Scientist: The target is a DUF4258 domain-containing protein from Exiguobacterium.

Target sequence: MKQSTIINRRKSALKRRISLINLTNDINFKRCIATNHAIVRFIERINPQACRITADHAIQHAFKNAEYVGRHVNEAGEPSRVYRNGALIMRLALHENVVITVFAK

Starting minibinder: MSEEEFKERLRDFKEEFRSVRNRVMSRLKKRFDEAAEKAMKDLSDENDKRFNELFEAYMRMHKFFKKTLKEIEKLLQ

Modelled complex:
């Protein structure tokens, strides 16, 4: 087997494995659905210059790497899960990855 | 502890576990990318071996986290 053939096979295998890990890594990050209320609050409280599509994407992007803070029970006794990414606080439904509202810390 | 209280605590643990997964996999991805860059520049046996070791480590940890999260979800049903 020629040395050039060995090098080409190794390079091809390397590129395939790089592609697989990049795809696997992209799939592993958690996803959410942002409610219309959360989108409105994002525009109101976080970035007034955002359109709805931009706000929706910003919430989803922030949630992918958000840190779980804990549970919170509001004044009406309704429980939620709380996540944080920097200054952005996201309140989620208890049993679904649905972002109900957001606010700035 | 009631079943409801146990499941509630298990849901909290699952979310904390996902955060740990994200940190571990991000760090492992960075190390993999560094080894991949070296191997792309220099296809030496040493660099190829290191690249493949990190590839296998990444995939092994991915499977571990995926399996563990699946088992936690079964307990929450």
């Amino acid at each position: 087997m020629k040395q050039s053939t060995i090098i080409n096979r190794r390079k091809s295998a390397l590129k395939r494995r790089i592609s697989l890990i990049n795809l696997t890594n992209d799939i592993n990050f958690k996803r959410c659905i942002a409610t219309n209320h959360a989108i409105v609050r994002f525009i109101e409280r976080i970035n007034p210059q955002a359109c709805r599509i931009t706000a929706d994407h910003a919430i989803q992007h922030a949630f992918k790497n958000a840190e779980y803070v804990g549970r919170h029970v509001n004044e009406a006794g309704e429980p939620s899960r709380v996540y944080r990414n920097g200054a952005l606080i996201m309140r989620l439904a208890l049993h679904e990855n649905v972002v109900i509202t957001v606010f700035a810390k | 502890m009631s079943e409801e209280e146990f499941k509630e605590r298990l849901r909290d643990f699952k979310e904390e576990f996902r955060s740990v997964r994200n940190r571990v996999m991000s760090r492992l991805k960075k190390r993999f990318d560094e080894a991949a860059e070296k191997a792309m520049k220099d296809l030496s046996d040493e660099n190829d071996k290191r690249f493949n070791e990190l590839f296998e480590a990444y995939m092994r940890m991915h499977k571990f986290f995926k399996k563990t999260l699946k088992e936690i979800e079964k307990l929450l049903q």

Colleague: All structures here are computer models, and the effects on binding are predicted from them, not measured.

Scientist: What does F51L do in the binder's second helix?

Colleague: Computed binding goes down. The phenylalanine lies against target L14, R17 and I18, while leucine reaches only L14. The smaller side chain probably leaves this patch underfilled. The starting design remains the reference, our best so far.

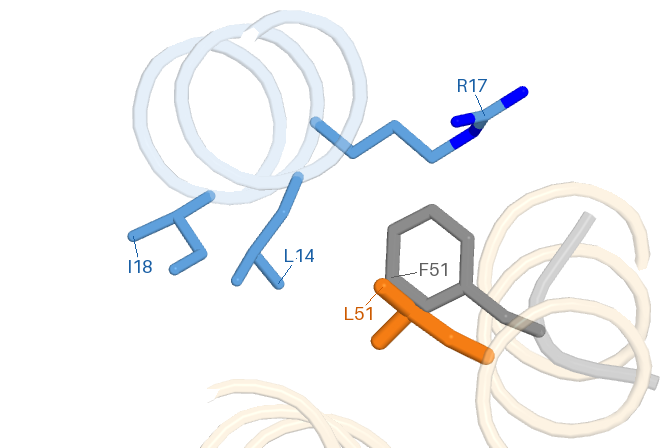
F51L beside target L14, R17 and I18, with the old side chain gray, the new one orange and target residues blue. Each close-up shows one of several predicted models, with close polar atoms joined by dashes; some don't hold up in repeat predictions, and the text doesn't count them.

Scientist: And K29D+M40W, both in the first helix?

Colleague: That design is far less likely to bind, by the model, which cannot place it reliably. In the reference, binder K29 rests against target I21, N22 and N25 and hydrogen-bonds to N22, while binder M40 touches L14 and K15. Aspartate may lack the reach, or tryptophan may be too bulky, but their effects cannot be separated.

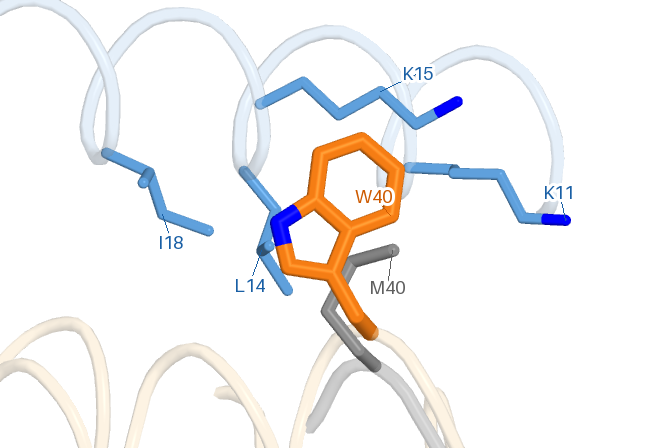
M40W, laid onto the earlier design's pose, with target K11, L14, K15 and I18.

Scientist: What about D48W in the second helix?

Colleague: It is expected to be a stronger binder. The aspartate forms a salt bridge with target R10. Tryptophan gives that up but stays against R10 and extends to A13 and L14. Covering this partly nonpolar surface seems to be worth more than the charge pair. This becomes the reference.

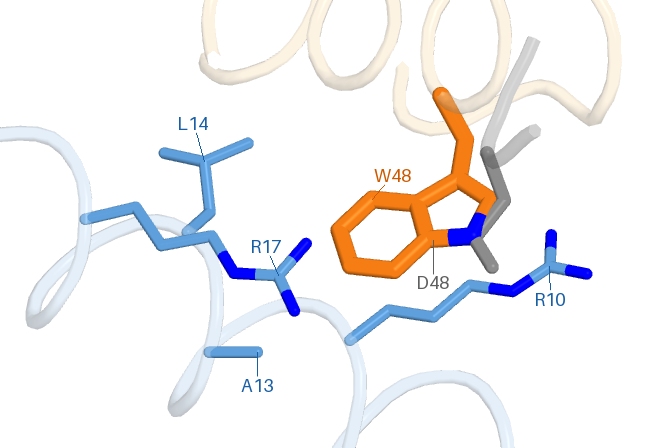
D48W with target R10, A13, L14 and R17.

Scientist: How does S44A+Y58L fare on that background?

Colleague: The pair is expected to hurt. Binder residue 44, in the loop, only grazes target R10 either way. Binder Y58 covers I21, T24 and N25 and hydrogen-bonds to N25, whereas leucine keeps only I21. Binder K29 also loses its hydrogen bond to target N22. The missing tyrosine is the likelier cause, though it is not isolated.

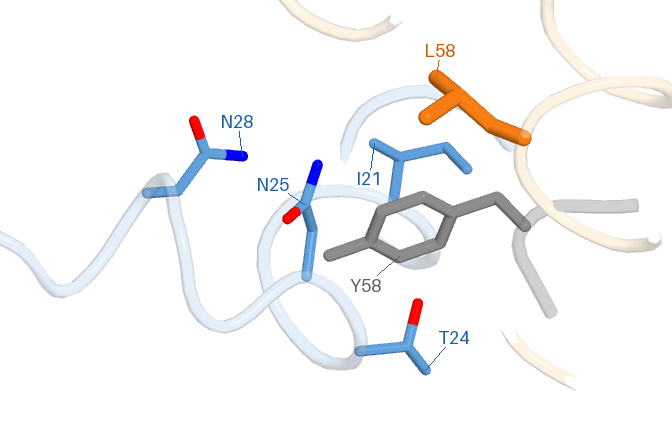
Y58L with target I21, T24, N25 and N28.

Scientist: What happens with E16Q in the first helix?

Colleague: Computed binding stays about level. Glutamate leans on target Y68 and glutamine touches it more lightly, while binder D12 loses its salt bridge to R71. The charge at position 16 appears dispensable. The reference stays.

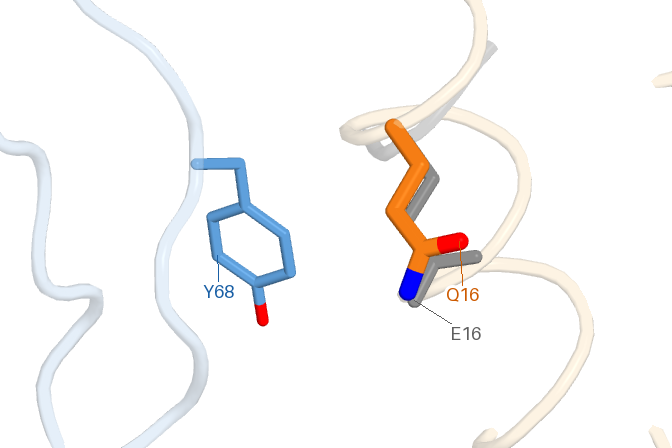
E16Q beside target Y68.

Scientist: And D45Y+F51Y in the second helix?

Colleague: The calculation strongly disfavors it and finds no dependable binding arrangement. Replacing binder D45 removes its salt bridge with target R10, and F51Y adds a hydroxyl to the ring that sits against L14, R17 and I18. Burying that polar group could be costly, but either mutation might be responsible.

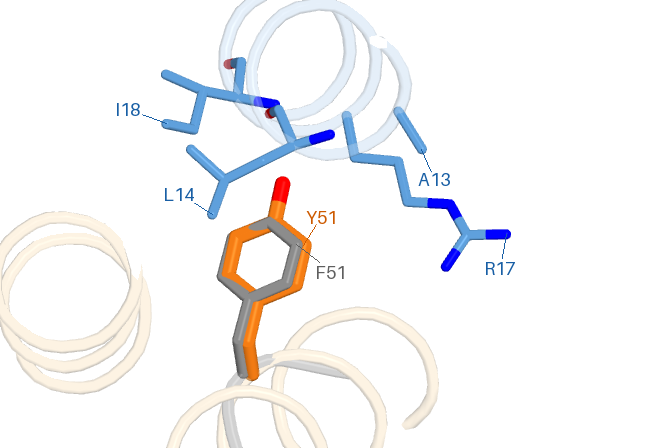
F51Y, laid onto the earlier design's pose, with target A13, L14, R17 and I18.

Scientist: What comes of D12E+I72L?

Colleague: Little change in binding is expected. Binder D12 hydrogen-bonds to target Y68 and pairs with R71, while the longer glutamate holds no lasting contact. Binder residue 72, in the second helix, stays off the target in both forms. Binder R23 also loses its salt bridge to E67. These losses leave the level outcome unexplained, and the reference is unchanged.

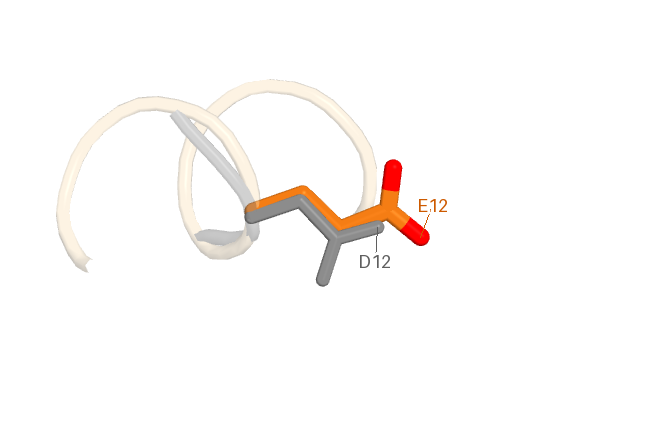
D12E, with the old binder laid onto the new pose and no target residue near enough to draw.

Scientist: How about E15N+N52F, one in each helix?

Colleague: This is expected to be a weaker binder. Binder E15 touches target Y68, forms a salt bridge with R81 and hydrogen-bonds to Y83; neutral asparagine merely brushes Y68. Binder N52 hydrogen-bonds to target R17, which phenylalanine can only lie against. Both mutations remove polar interactions, so both may contribute.

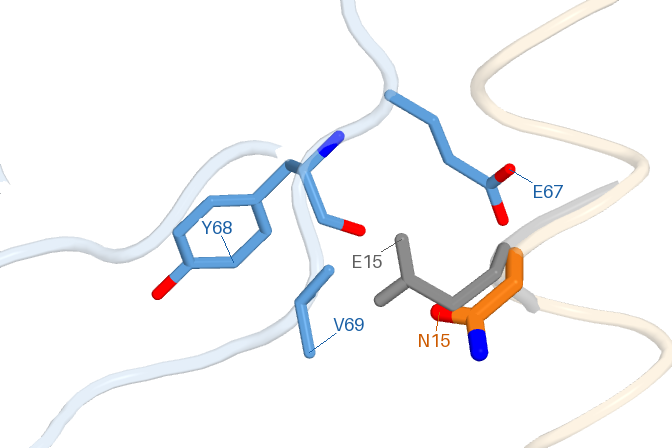
E15N, with the old binder laid onto the new pose, near target E67, Y68 and V69.

Scientist: And N52Y by itself?

Colleague: Computed binding goes down. As with phenylalanine, a ring resting on target R17 replaces the hydrogen bond to it. With no other mutation involved, this suggests that the arginine prefers a compact hydrogen-bond acceptor here. The D48W design is still the reference.

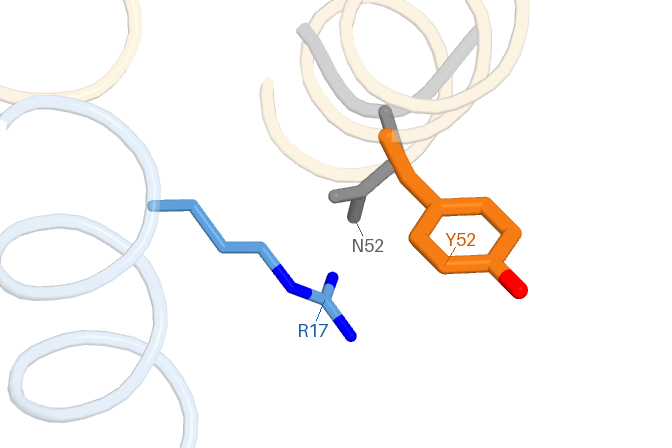
N52Y beside target R17.

Scientist: What does E16Q+R21Q do in the first helix?

Colleague: The calculation favors it, making it the new reference. Binder Q16 keeps the contact with target Y68. Binder R21 hydrogen-bonds to the backbone of target N28, whereas glutamine just skims D26. Nearby, binder M25 gains contact with D26, K29 with I27 and E15 with Y83, though Y58 loses its hydrogen bond to N25. Since E16Q alone is neutral, R21Q probably makes the difference, at least alongside Q16, but the contacts offer no clear reason.

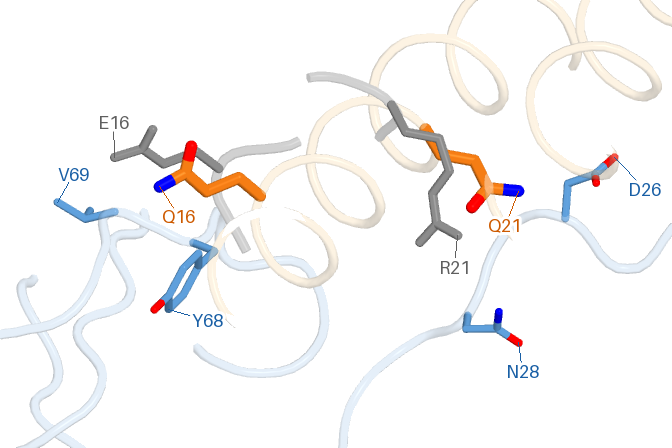
E16Q+R21Q with target D26, N28, Y68 and V69.

Scientist: And E15D+S26N, in the same helix?

Colleague: The design is more likely to bind, by the model. The shorter aspartate preserves the glutamate's contacts: target Y68 and Y83, a hydrogen bond to Y83, and salt bridges with R71 and R81. Binder S26 only grazes target I27, while asparagine hydrogen-bonds to N65. Binder E8 also trades its R71 salt bridge for a hydrogen bond to H95. The added polar contacts may explain the gain, but neither mutation is isolated. Both enter the reference.

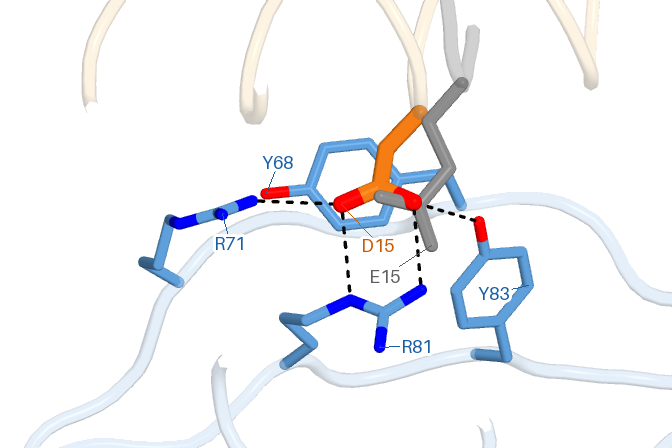
E15D with target Y68, R71, R81 and Y83.

Scientist: What is the effect of D15F+Y58F?

Colleague: Computed binding drops sharply. Binder F15 lies against target Y68 and R81 but cannot make the aspartate's salt bridges or its hydrogen bond to Y83. Binder F58 still covers I21, T24 and N25, yet without the hydroxyl it loses the hydrogen bonds to N25's side chain and backbone, which this reference has.

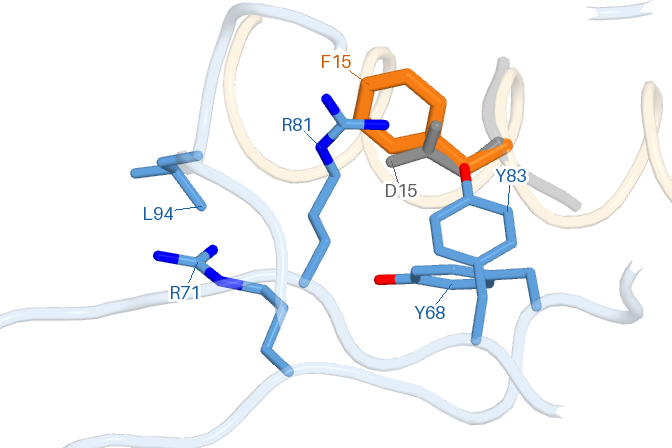
D15F from the double mutant, with target Y68, R71, R81, Y83 and L94.

Scientist: And D15F alone?

Colleague: It is expected to hurt, though less than the pair. The same polar contacts disappear at position 15, and binder D12 again loses its salt bridge to target R71. This arginine-rich spot apparently wants a negative charge. The comparison also suggests that the hydroxyl of binder Y58 matters, at least when F15 is present.

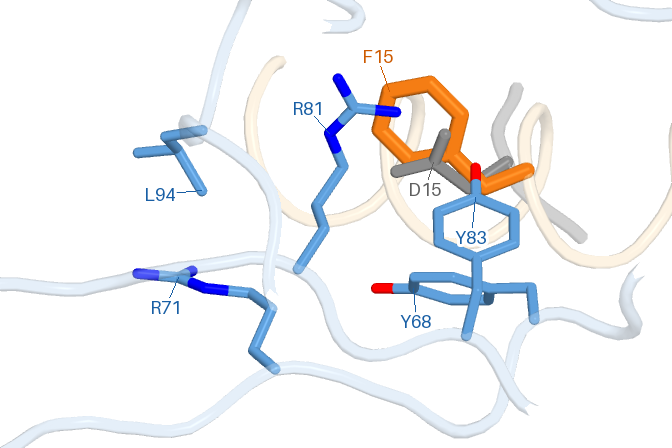
D15F with target Y68, R71, R81, Y83 and L94.

Scientist: What about shortening the binder's glutamine with Q21N?

Colleague: That is expected to be a much weaker binder. Glutamine only brushes target N28, and asparagine makes no persistent contact. Binder R18 loses its hydrogen bond to the N28 backbone, and binder E8 its close contact with H95. The direct contacts hardly explain so large a drop. Asparagine suits helices less well than glutamine, so the effect may be indirect.

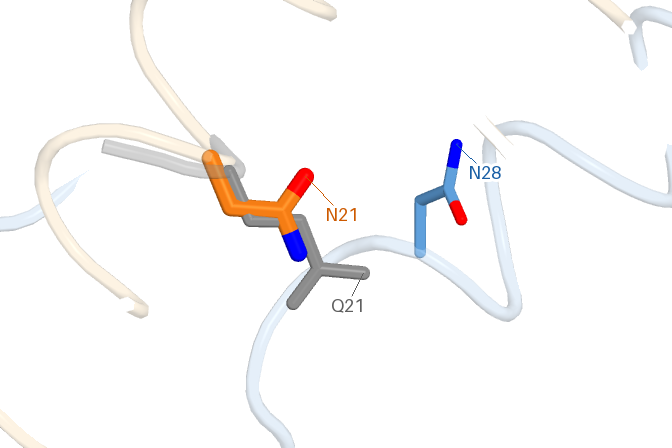
Q21N near target N28.

Scientist: How does W48Y+N52D compare?

Colleague: The calculation rates it about even with the reference, which stays. Tyrosine keeps the tryptophan's contact with target R10 but not A13. Aspartate turns the hydrogen bond with R17 into a salt bridge, and binder E56 pairs with R17 too. A loss and a gain may cancel, or both mutations may simply be tolerated.

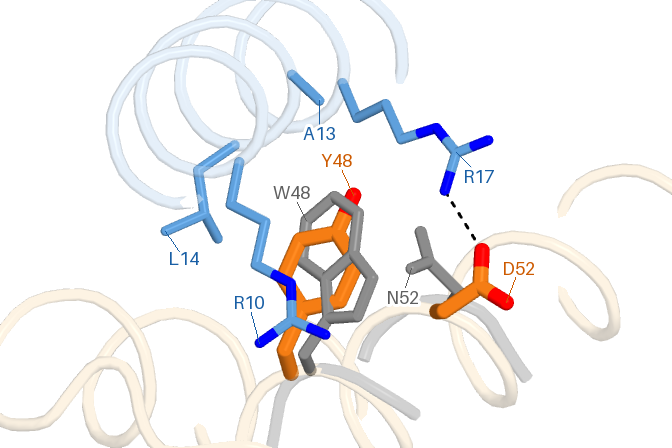
W48Y+N52D with target R10, A13, L14 and R17.

Scientist: And S19V+R23K in the first helix?

Colleague: By the model, it is much less likely to bind. Binder S19 hydrogen-bonds to the backbone of target Y68, and binder R23 forms a salt bridge with E67. Valine has no hydroxyl and only skims E96, while lysine finds no steady partner despite its charge. The binder settles in a different position, with E8 and R11 leaving target H95. The original pair may help hold this helix in register.

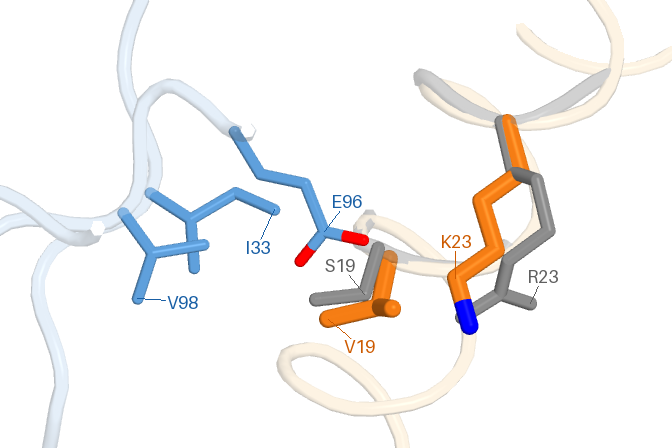
S19V+R23K, with the old binder laid onto the new pose, near target I33, E96 and V98.

Scientist: What does K67R do in the binder's second helix?

Colleague: Computed binding is essentially unchanged. Neither side chain engages the target consistently, and the charge is the same, so there is probably little for the interface to respond to. It is not carried forward.

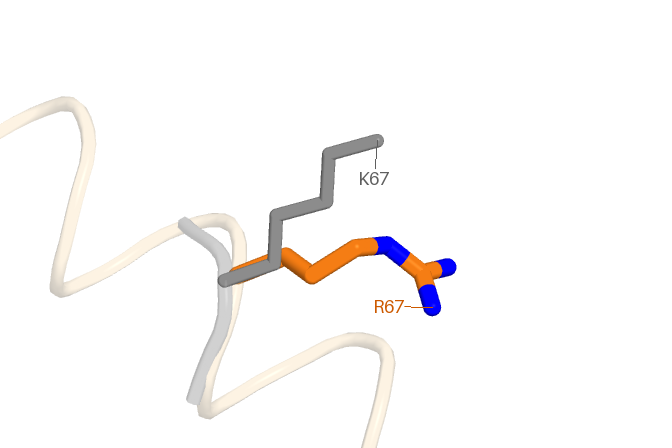
K67R, with no target residue near enough to draw.

Scientist: And S19G+Q21R?

Colleague: It is strongly disfavored by the calculation. Glycine loses the serine's hydrogen bond to the target Y68 backbone and tends to loosen helices. Arginine makes fuller contact with target N28 than glutamine does, but binder E8 leaves H95 and binder D15 loses its salt bridge to R71. Both designs lacking S19 fare badly, though each carries another mutation, and this one also reverses the apparently helpful R21Q.

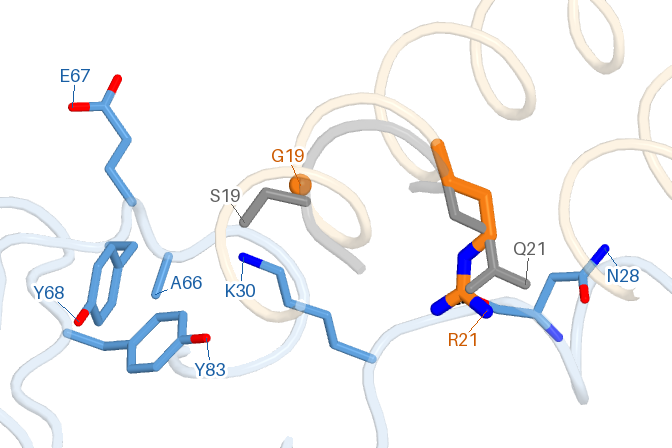
S19G+Q21R with target N28, K30, A66, E67, Y68 and Y83.

Scientist: Which design is best overall?

Colleague: The one carrying E15D+E16Q+R21Q+S26N+D48W. It is expected to be a much stronger binder than the starting design, and its interface is modelled with confidence.

Final sequence: MSEEEFKERLRDFKDQFRSVQNRVMNRLKKRFDEAAEKAMKDLSDENWKRFNELFEAYMRMHKFFKKTLKEIEKLLQ

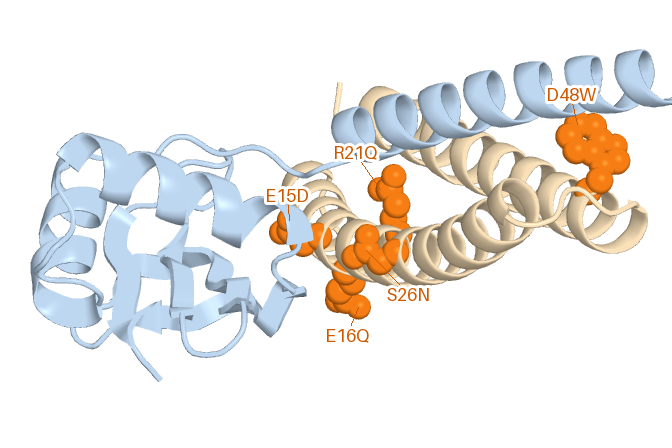
The final complex, with the target pale blue, the binder pale orange and the side chains that differ from the start as orange spheres.

Scientist: So what does this target want from a binder?

Colleague: Along the target helix from R10 to N28, the predictions favor broad nonpolar coverage with well-placed polar partners. That means a large aromatic at binder position 48 against R10, phenylalanine at 51 over L14, R17 and I18, and tyrosine at 58 to cover I21 and hydrogen-bond to N25. Binder K29, F32, M40 and F55 complete that face, and position 52 suits asparagine, or perhaps aspartate, opposite R17.

On the target's strands, the predictions favor an acid at binder position 15, facing R71, R81 and Y83. The best design also uses S19 for the target's Y68 backbone, R23 for E67 and N26 for N65, although those positions change only in paired mutations. Glutamine is preferred at binder position 21, for reasons the contacts leave unclear.

The predictions argue against shrinking binder F51 or Q21, putting rings at 15 or 52, and probably removing the hydroxyls of S19 and Y58. Conservative swaps away from the interface appear to offer little.